Scientist: The target is the asymmetrical bis(5'-nucleosyl)-tetraphosphatase from Cuniculiplasma: MVHESSSGIVIFRRMNEIQFLFLMKKDGNLDFPKGHIEKGENKTDAALRETLEETGIECKIIPGFEEKTDYYFYYDKNNIHKDLTLFLGEVEKNVKVKTSDEHEAYVWLNYDESLKFLKFDNQKNIITKAYNFIKEKLYVENN

The starting nanobody, numbered sequentially along its chain, is: DVQLQASGGGSVQAGGSLRLSCVASQNIGDNYQMGWYRQVPGSQRERVALIIGDNTILAGSVEGRFTISRDNAKNSIYLQMNNLKPEDSAVYYCRAGRKKDYWGQGTQVTVSS

Predicted structure:
């Protein structure tokens, strides 16, 4: 069994509403900043490195949010288990984003837009959990 | 299944303007990534402009010259192309994307020197 692991960060900012950062691939699909965990790297270091490489953003990981998803496939005579771990990070509303040449563009989407435009159910599930965590644990507005 | 009909192409001298239209067969609202792509024979299609939610994204080569807009009442998107250059000559395709991509048939834009 070959294991391939990736990690990344669900990045959000506080505008009139919570907005999430997505990177756009050439095929128009949206995804989180993420990439492979390198040998000797832990998940959080990889997530921070990949976020910086793909977006130019330095942010702190917020404790208490860690979401995992995984899948299996067969390739080049190997069974491969891929997993993805996503952390959560907040940035300032005026943060500058600079995409790497792997991505065509970036977008900021609110929660409802995220559900509309993310293609895959696992991405939608992660955004729902992130949104609920932010609303319940980080409390955007004090009433 | 969304059907897209592109129109508004034509021939124009450099510095001129054209307005492309793309009409969808059903109400697409703001539920789809909508955009314009272009292709020169022998090359891959390249993104020219995109609307996603309240965001618009323009390719660097057309920024400041092209504007993308949407009219949800008419199930339409538009590409206003100003200050056209010969290198803008291509077949322009509109796209609607969500879980599946739908493409228009294309409309030719030709810009002469």
């Amino acid at each position: 069994m070959v294991h391939e692991s990736s990690s990344g960060i669900v990045i959000f900012r506080r505008m009139n509403e919570i907005q999430f950062l997505f990177l756009m691939k050439k095929d128009g699909n949206l995804d989180f900043p993420k990439g492979h965990i390198e040998k000797g790297e832990n998940k959080t270091d990889a997530a921070l490195r990949e976020t910086l490489e793909e977006t130019g953003i330095e942010c702190k990981i917020i404790p208490g949010f860690e979401e995992k998803t995984d899948y299996y496939f067969y390739y080049d005579k190997n069974n491969i288990h891929k997993d993805l771990t996503l952390f959560l990070g907040e940035v300032e509303k005026n943060v500058k984003v600079k995409t790497s040449d792997e991505h065509e563009a970036y977008v900021w989407l609110n929660y409802d837009e995220s559900l509309k435009f993310l293609k895959f159910d696992n991405q939608k599930n992660i955004i729902t959990k992130a949104y609920n965590f932010i609303k319940e644990k980080l409390y955007v507005e004090n009433n | 299944d969304v059907q897209l009909q592109a129109s508004g192409g034509g021939s124009v001298q450099a510095g001129g303007s054209l307005r492309l239209s793309c009409v969808a067969s059903q109400n697409i609202g703001d539920n789809y990534q909508m955009g314009w792509y272009r292709q020169v024979p022998g090359s891959q299609r390249e993104r020219v402009a995109l609307i996603i939610g309240d965001n618009t994204i323009l390719a660097g080569s057309v920024e400041g010259r092209f504007t993308i807009s949407r009219d949800n009442a008419k199930n339409s998107i538009y590409l206003q192309m100003n200050n056209l250059k010969p290198e803008d000559s291509a077949v322009y395709y509109c796209r609607a994307g969500r879980k599946k991509d739908y493409w228009g048939q294309g409309t030719q834009v030709t810009v002469s020197s």

Every structure and effect we discuss is computed, not measured.

The first mutation is D101Y, in the binder's CDR3, where Asp101 has no consistent contact with the target. Is predicted binding gained or reduced?

Colleague: Neither; it's about unchanged. Tyr101 rests against the target's Gly28, and the binder's Asn31 and Asn55 pick up contacts. However, binder Arg47 loses its salt bridge to target Glu104, and Asn55 its hydrogen bond to the backbone of target Trp108. The changes may cancel, and the starting design remains the incumbent.

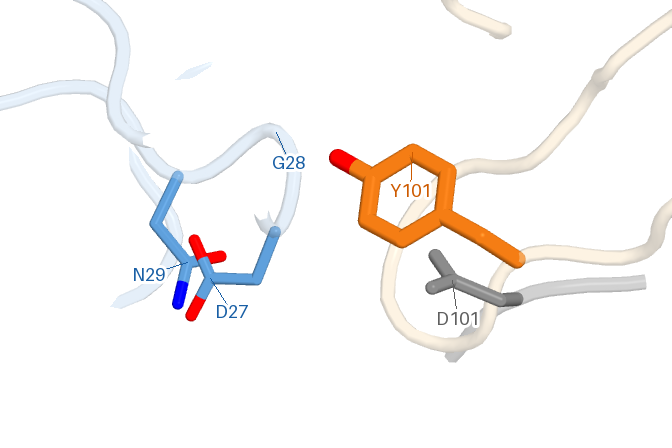
D101Y beside target Asp27, Gly28 and Asn29, with the old side chain gray, the new one orange and the target's residues blue. In every panel, a dashed line is a polar contact in that particular model; some don't hold up in repeat predictions, and the text doesn't count them.

Scientist: D30W+Q33E changes CDR1. Asp30 forms a salt bridge with target Lys116, while Gln33 hydrogen-bonds to the backbone of target Gly28 and lies against Phe117. Is modelled binding stronger or weaker?

Colleague: Weaker, with no reliable placement on the target. Tryptophan cannot form the salt bridge, and glutamate lacks glutamine's hydrogen-bond donor, so either could be responsible.

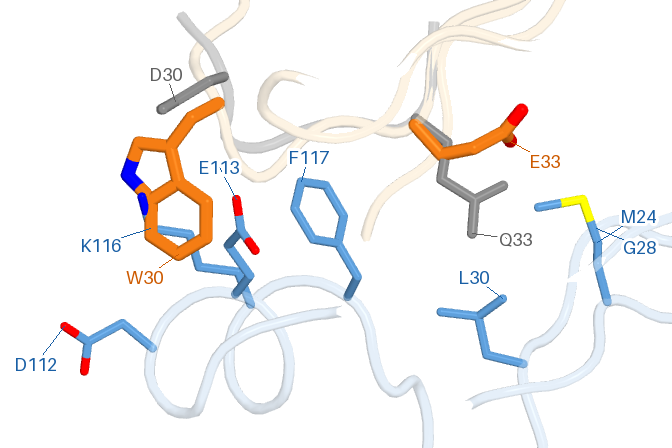
D30W+Q33E laid onto the incumbent's pose, with target Met24, Gly28, Leu30, Lys116 and Phe117 among the residues drawn.

Scientist: Q33M alone replaces that same glutamine by target Gly28 and Phe117. Does it strengthen the binder's hold?

Colleague: No, predicted binding gets weaker, and the pose is again uncertain. Methionine is similar in length but has no amide, which suggests that the hydrogen bond to the target backbone matters here.

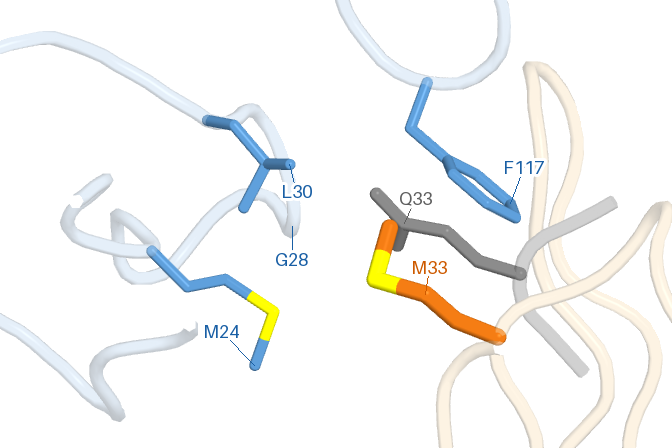
Q33M near target Met24, Gly28, Leu30 and Phe117.

Scientist: In CDR2, Gly53 only grazes the target's helical residues Glu113 and Phe117. What verdict would you give G53A?

Colleague: Favourable; predicted binding goes up, and this variant becomes the incumbent. Ala53 sits against target Glu113, although binder Arg47 loses a hydrogen bond to the backbone of target Glu104. The methyl group may fill a small gap or steady the loop.

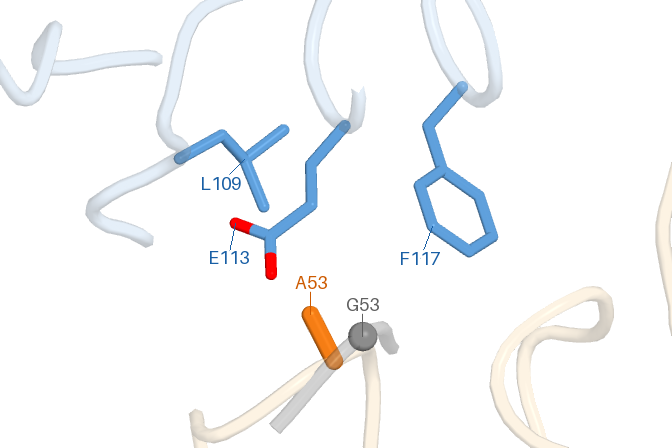
G53A with target Leu109, Glu113 and Phe117.

Scientist: Tyr32 in CDR1 just brushes target Phe117, and Ile57 in CDR2 packs against target Ala105. Is Y32R+I57L neutral for binding?

Colleague: No, it's predicted to be very detrimental, and no dependable pose emerges. Arginine adds positive charge to a loop facing target Lys116, and leucine branches differently from isoleucine, but I can't separate their effects.

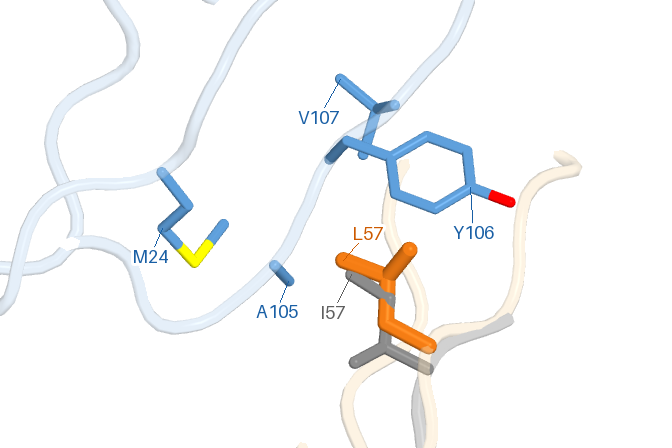
I57L with target Met24, Ala105, Tyr106 and Val107.

Scientist: With N31L+L50W, CDR1 Asn31 starts out hydrogen-bonded to target Lys116, and CDR2 Leu50 rests on target Met24. Is binding gained or reduced?

Colleague: Greatly reduced in the prediction, which leaves the binder's position unresolved. Leucine cannot hydrogen-bond to the lysine, and tryptophan may be too bulky beside Met24. Either might contribute.

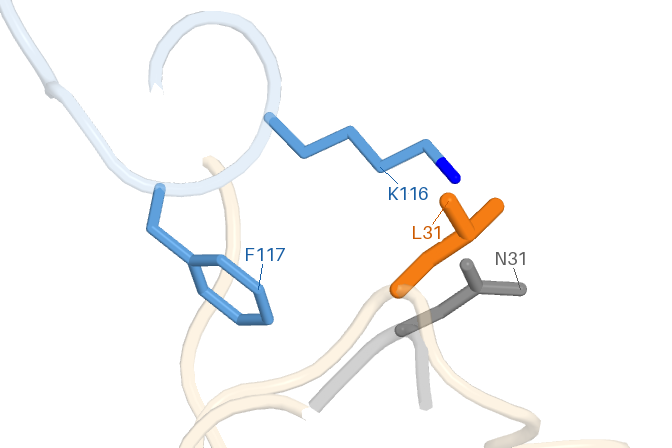
N31L beside target Lys116 and Phe117.

Scientist: N31D changes only the asparagine that bonds to target Lys116. Stronger or weaker?

Colleague: Neither; computed binding is about equal, so the incumbent stays. Asp31 turns the hydrogen bond into a salt bridge with Lys116. Charge pairs near a surface compete with water, which may be why this one adds so little.

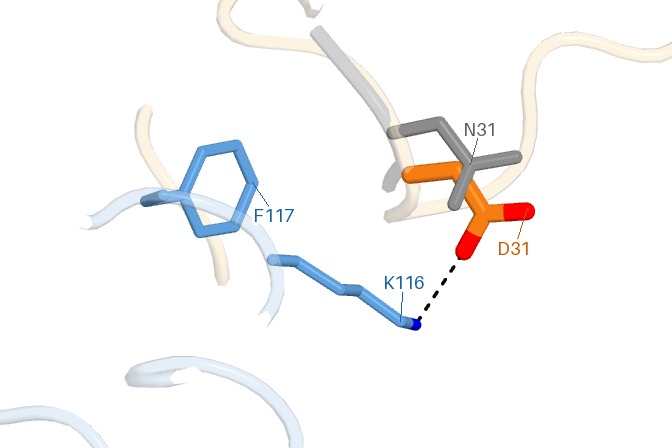
N31D beside target Lys116 and Phe117.

Scientist: N31T+N55G replaces that asparagine and also CDR2 Asn55, which touches target Val107 and hydrogen-bonds to the backbone of Trp108. Does the pair strengthen binding?

Colleague: No, predicted binding gets much weaker, with no trustworthy pose. Glycine removes the side chain that met the target's strand and may loosen CDR2, while threonine may not reach Lys116. Their shares are unknown.

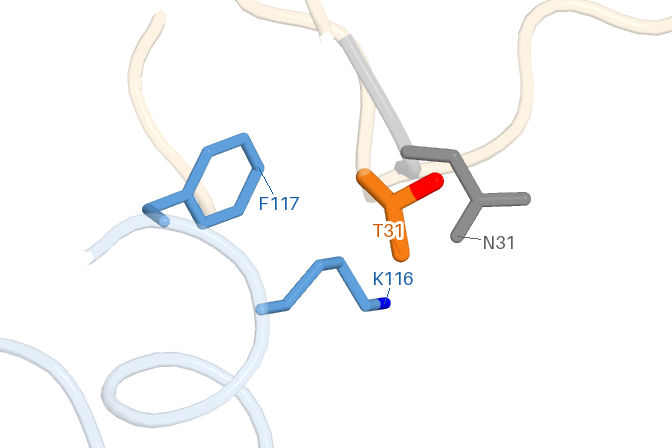
N31T laid onto the incumbent's pose, with target Lys116 and Phe117.

Scientist: What is your verdict on Y32H, at the tyrosine that skims target Phe117?

Colleague: Neutral; modelled binding is flat, and the incumbent stands. His32 makes equally slight contact, so one ring seems to serve as well as the other. Binder Asp30 regains its salt bridge with target Lys116, without evident benefit.

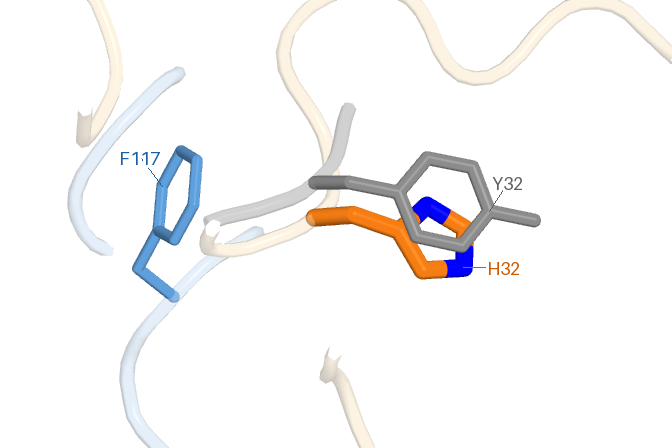
Y32H next to target Phe117.

Scientist: N31E+A53F alters Asn31, bonded to target Lys116, and Ala53, which sits against target Glu113. Is that a neutral change?

Colleague: No, the prediction is strongly detrimental, and the binder has no well-defined placement. A phenyl ring may not fit where a methyl group meets the helix, though this pair alone can't clear the glutamate.

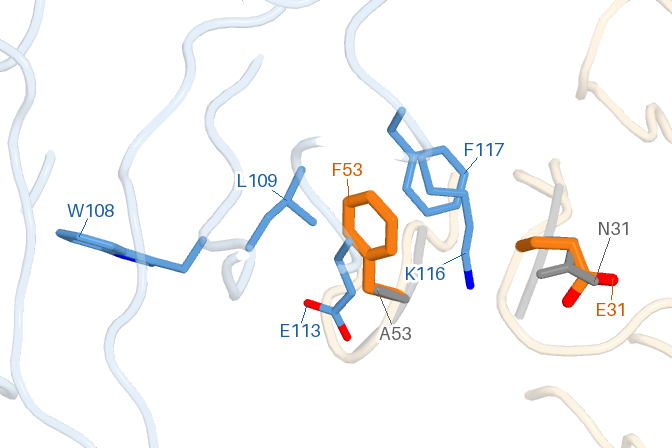
N31E+A53F laid onto the incumbent's pose, with target Trp108, Leu109, Glu113, Lys116 and Phe117.

Scientist: In L50I+G97L, Leu50 is the residue on target Met24, and CDR3 Gly97 has no lasting target contact. Is binding gained or reduced?

Colleague: Gained, by prediction, and both mutations join Ala53 in the incumbent. Ile50 keeps the contact with Met24, and Leu97 reaches target Gly28. Binder Arg95 adds a hydrogen bond to the backbone of target Asp27, while binder Gln33 loses its packing with target Phe117. Glycine leaves the target's backbone open for a leucine to cover, which may help, but neither mutation can take the credit alone.

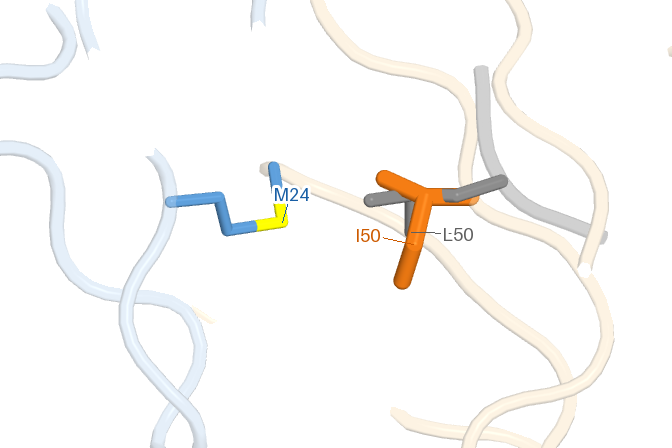
L50I against target Met24.

Scientist: A53G takes away the methyl group touching target Glu113. Is this variant stronger or weaker?

Colleague: Neither; predicted binding is about equal, and the incumbent keeps Ala53. Gly53 is only marginally in contact with the helix. Binder Asp54 gains a backbone hydrogen bond to target Glu113, while binder Asn55 loses its bond to target Trp108. The earlier advantage of alanine therefore seems to depend on the surrounding sequence.

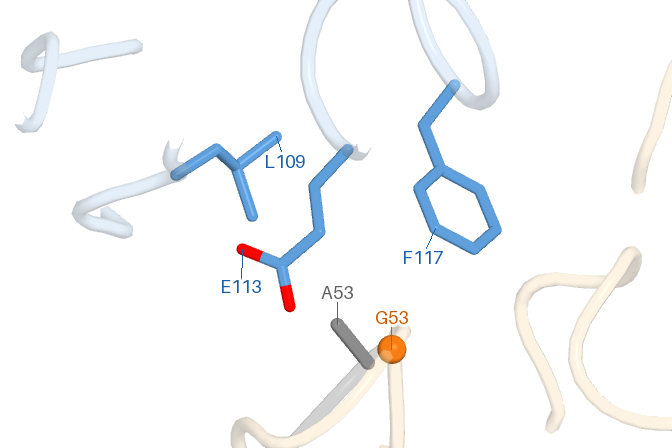
A53G with target Leu109, Glu113 and Phe117.

Scientist: Now N31E comes alone, replacing the hydrogen-bond partner of target Lys116. Does it strengthen binding?

Colleague: No, computed binding stays roughly where it was, and Asn31 is kept. Glu31 only brushes target Lys116 and Phe117, and binder Ile52 gains contact with target Leu30. The hydrogen bond at 31 looks dispensable. That also points toward A53F as the trouble in the earlier pair, although the incumbent has changed since then.

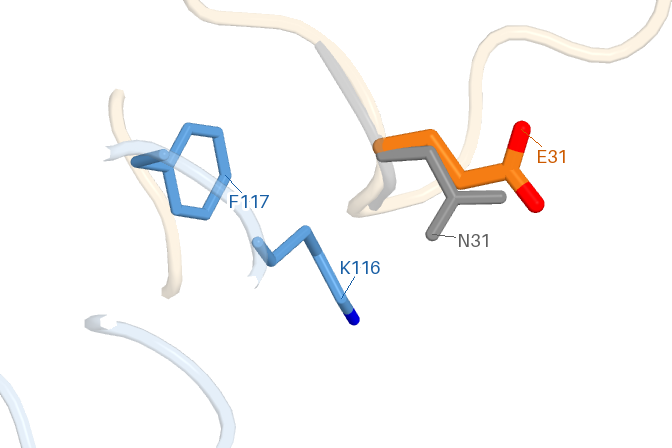
N31E beside target Lys116 and Phe117.

Scientist: D30V+L97N replaces Asp30, salt-bridged to target Lys116, and Leu97, which covers target Gly28. Your verdict?

Colleague: Unfavourable; predicted binding falls sharply. Val30 hardly meets target Lys116 or Phe117, and Asn97 makes no persistent contact. New packing of binder Arg47 on target Glu104 and binder Ile52 on target Met24 doesn't compensate. Losing a charge pair and a nonpolar contact together probably explains the drop, in unknown proportions.

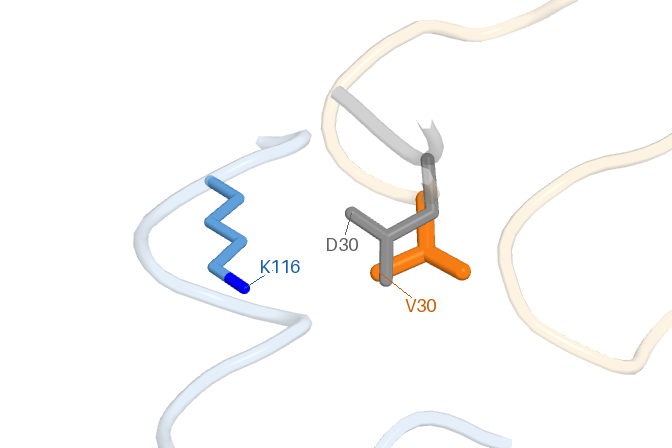
D30V near target Lys116.

Scientist: For I57W+K99Q, Ile57 lies against target Ala105, and CDR3 Lys99 has no regular target contact. Is the change neutral?

Colleague: No, it's predicted to be beneficial, and both mutations enter the incumbent. Trp57 spreads across target His103, Glu104, Ala105 and Tyr106, while Gln99 still makes no consistent contact. In the binder's framework, Glu46 now packs against and hydrogen-bonds to target His103, and Arg47 meets target Met24. Binder Asp54 also no longer sits close to the like charge of target Glu113. The broad indole plausibly suits this stretch of loop and strand, but removing the lysine's charge could contribute too.

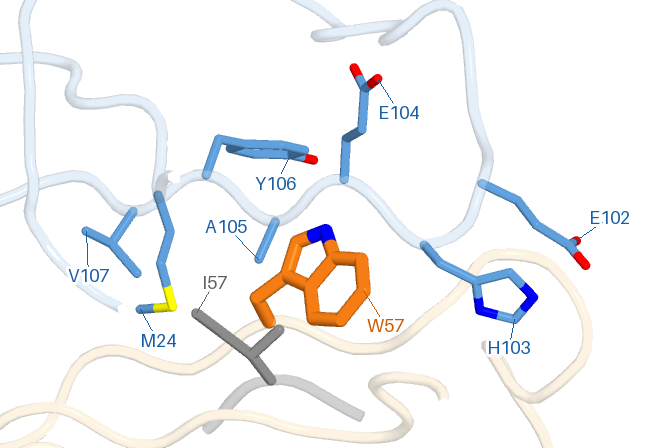
I57W with target Met24 and the stretch from Glu102 to Val107.

Scientist: I50F+A53H changes Ile50, on target Met24, and Ala53, on target Glu113. Is binding gained or reduced?

Colleague: Heavily reduced in the prediction. Phe50 touches target Met24, Ala105 and Val107, and His53 both packs against and hydrogen-bonds to target Glu113. Yet binder Asp30 loses its salt bridge with target Lys116, and binder Glu46 loses its contacts with target His103. One or both larger side chains may shift the binder, adding local contacts at the expense of distant ones.

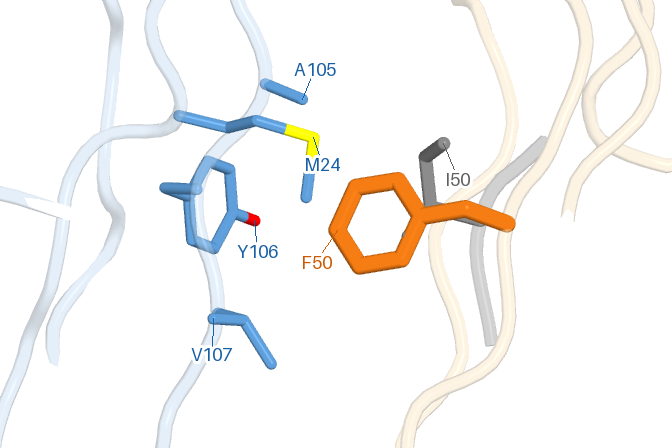
I50F with target Met24, Ala105, Tyr106 and Val107.

Scientist: Which design is best overall?

Colleague: The one carrying L50I+G53A+I57W+G97L+K99Q. It is predicted to bind far better than the start, with a confidently modelled interface. Its sequence is: DVQLQASGGGSVQAGGSLRLSCVASQNIGDNYQMGWYRQVPGSQRERVAIIIADNTWLAGSVEGRFTISRDNAKNSIYLQMNNLKPEDSAVYYCRALRQKDYWGQGTQVTVSS

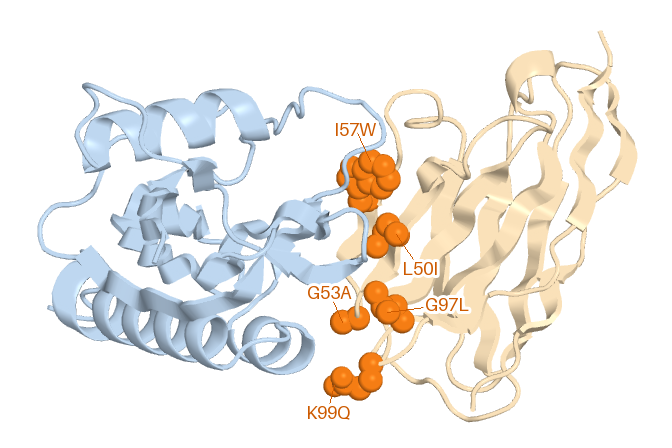
The whole final complex, with the target pale blue, the binder pale orange and the side chains that differ from the start as orange spheres.

Scientist: What does this target want from a binder?

Colleague: The predictions favour a nonpolar centre in CDR2: Ile50 on target Met24, and Ile52 against target Leu30, Val107, Leu109 and Phe117. Beside it they favour a small residue at binder position 53, facing the helix. The large ring of binder Trp57 covers target His103 to Tyr106, while binder Leu97 covers target Gly28, though both arrived with a partner mutation.

Polar contacts surround that centre. Binder Asp30 pairs with target Lys116, and the binder's Gln33, Asn55 and Arg95 hydrogen-bond to the target backbone at Gly28, Trp108 and Asp27, respectively. From the framework, Glu46 and Arg47 engage target His103, and Ser61 meets target Glu102. Binder position 31 accepts asparagine, aspartate or glutamate, and 32 accepts tyrosine or histidine.

The predictions argue against giving up the amide of Gln33. With less certainty, because those mutations came in pairs, they also argue against aromatic side chains at binder positions 50 and 53, nonpolar replacements for Asp30, glycine at 55 and asparagine at 97.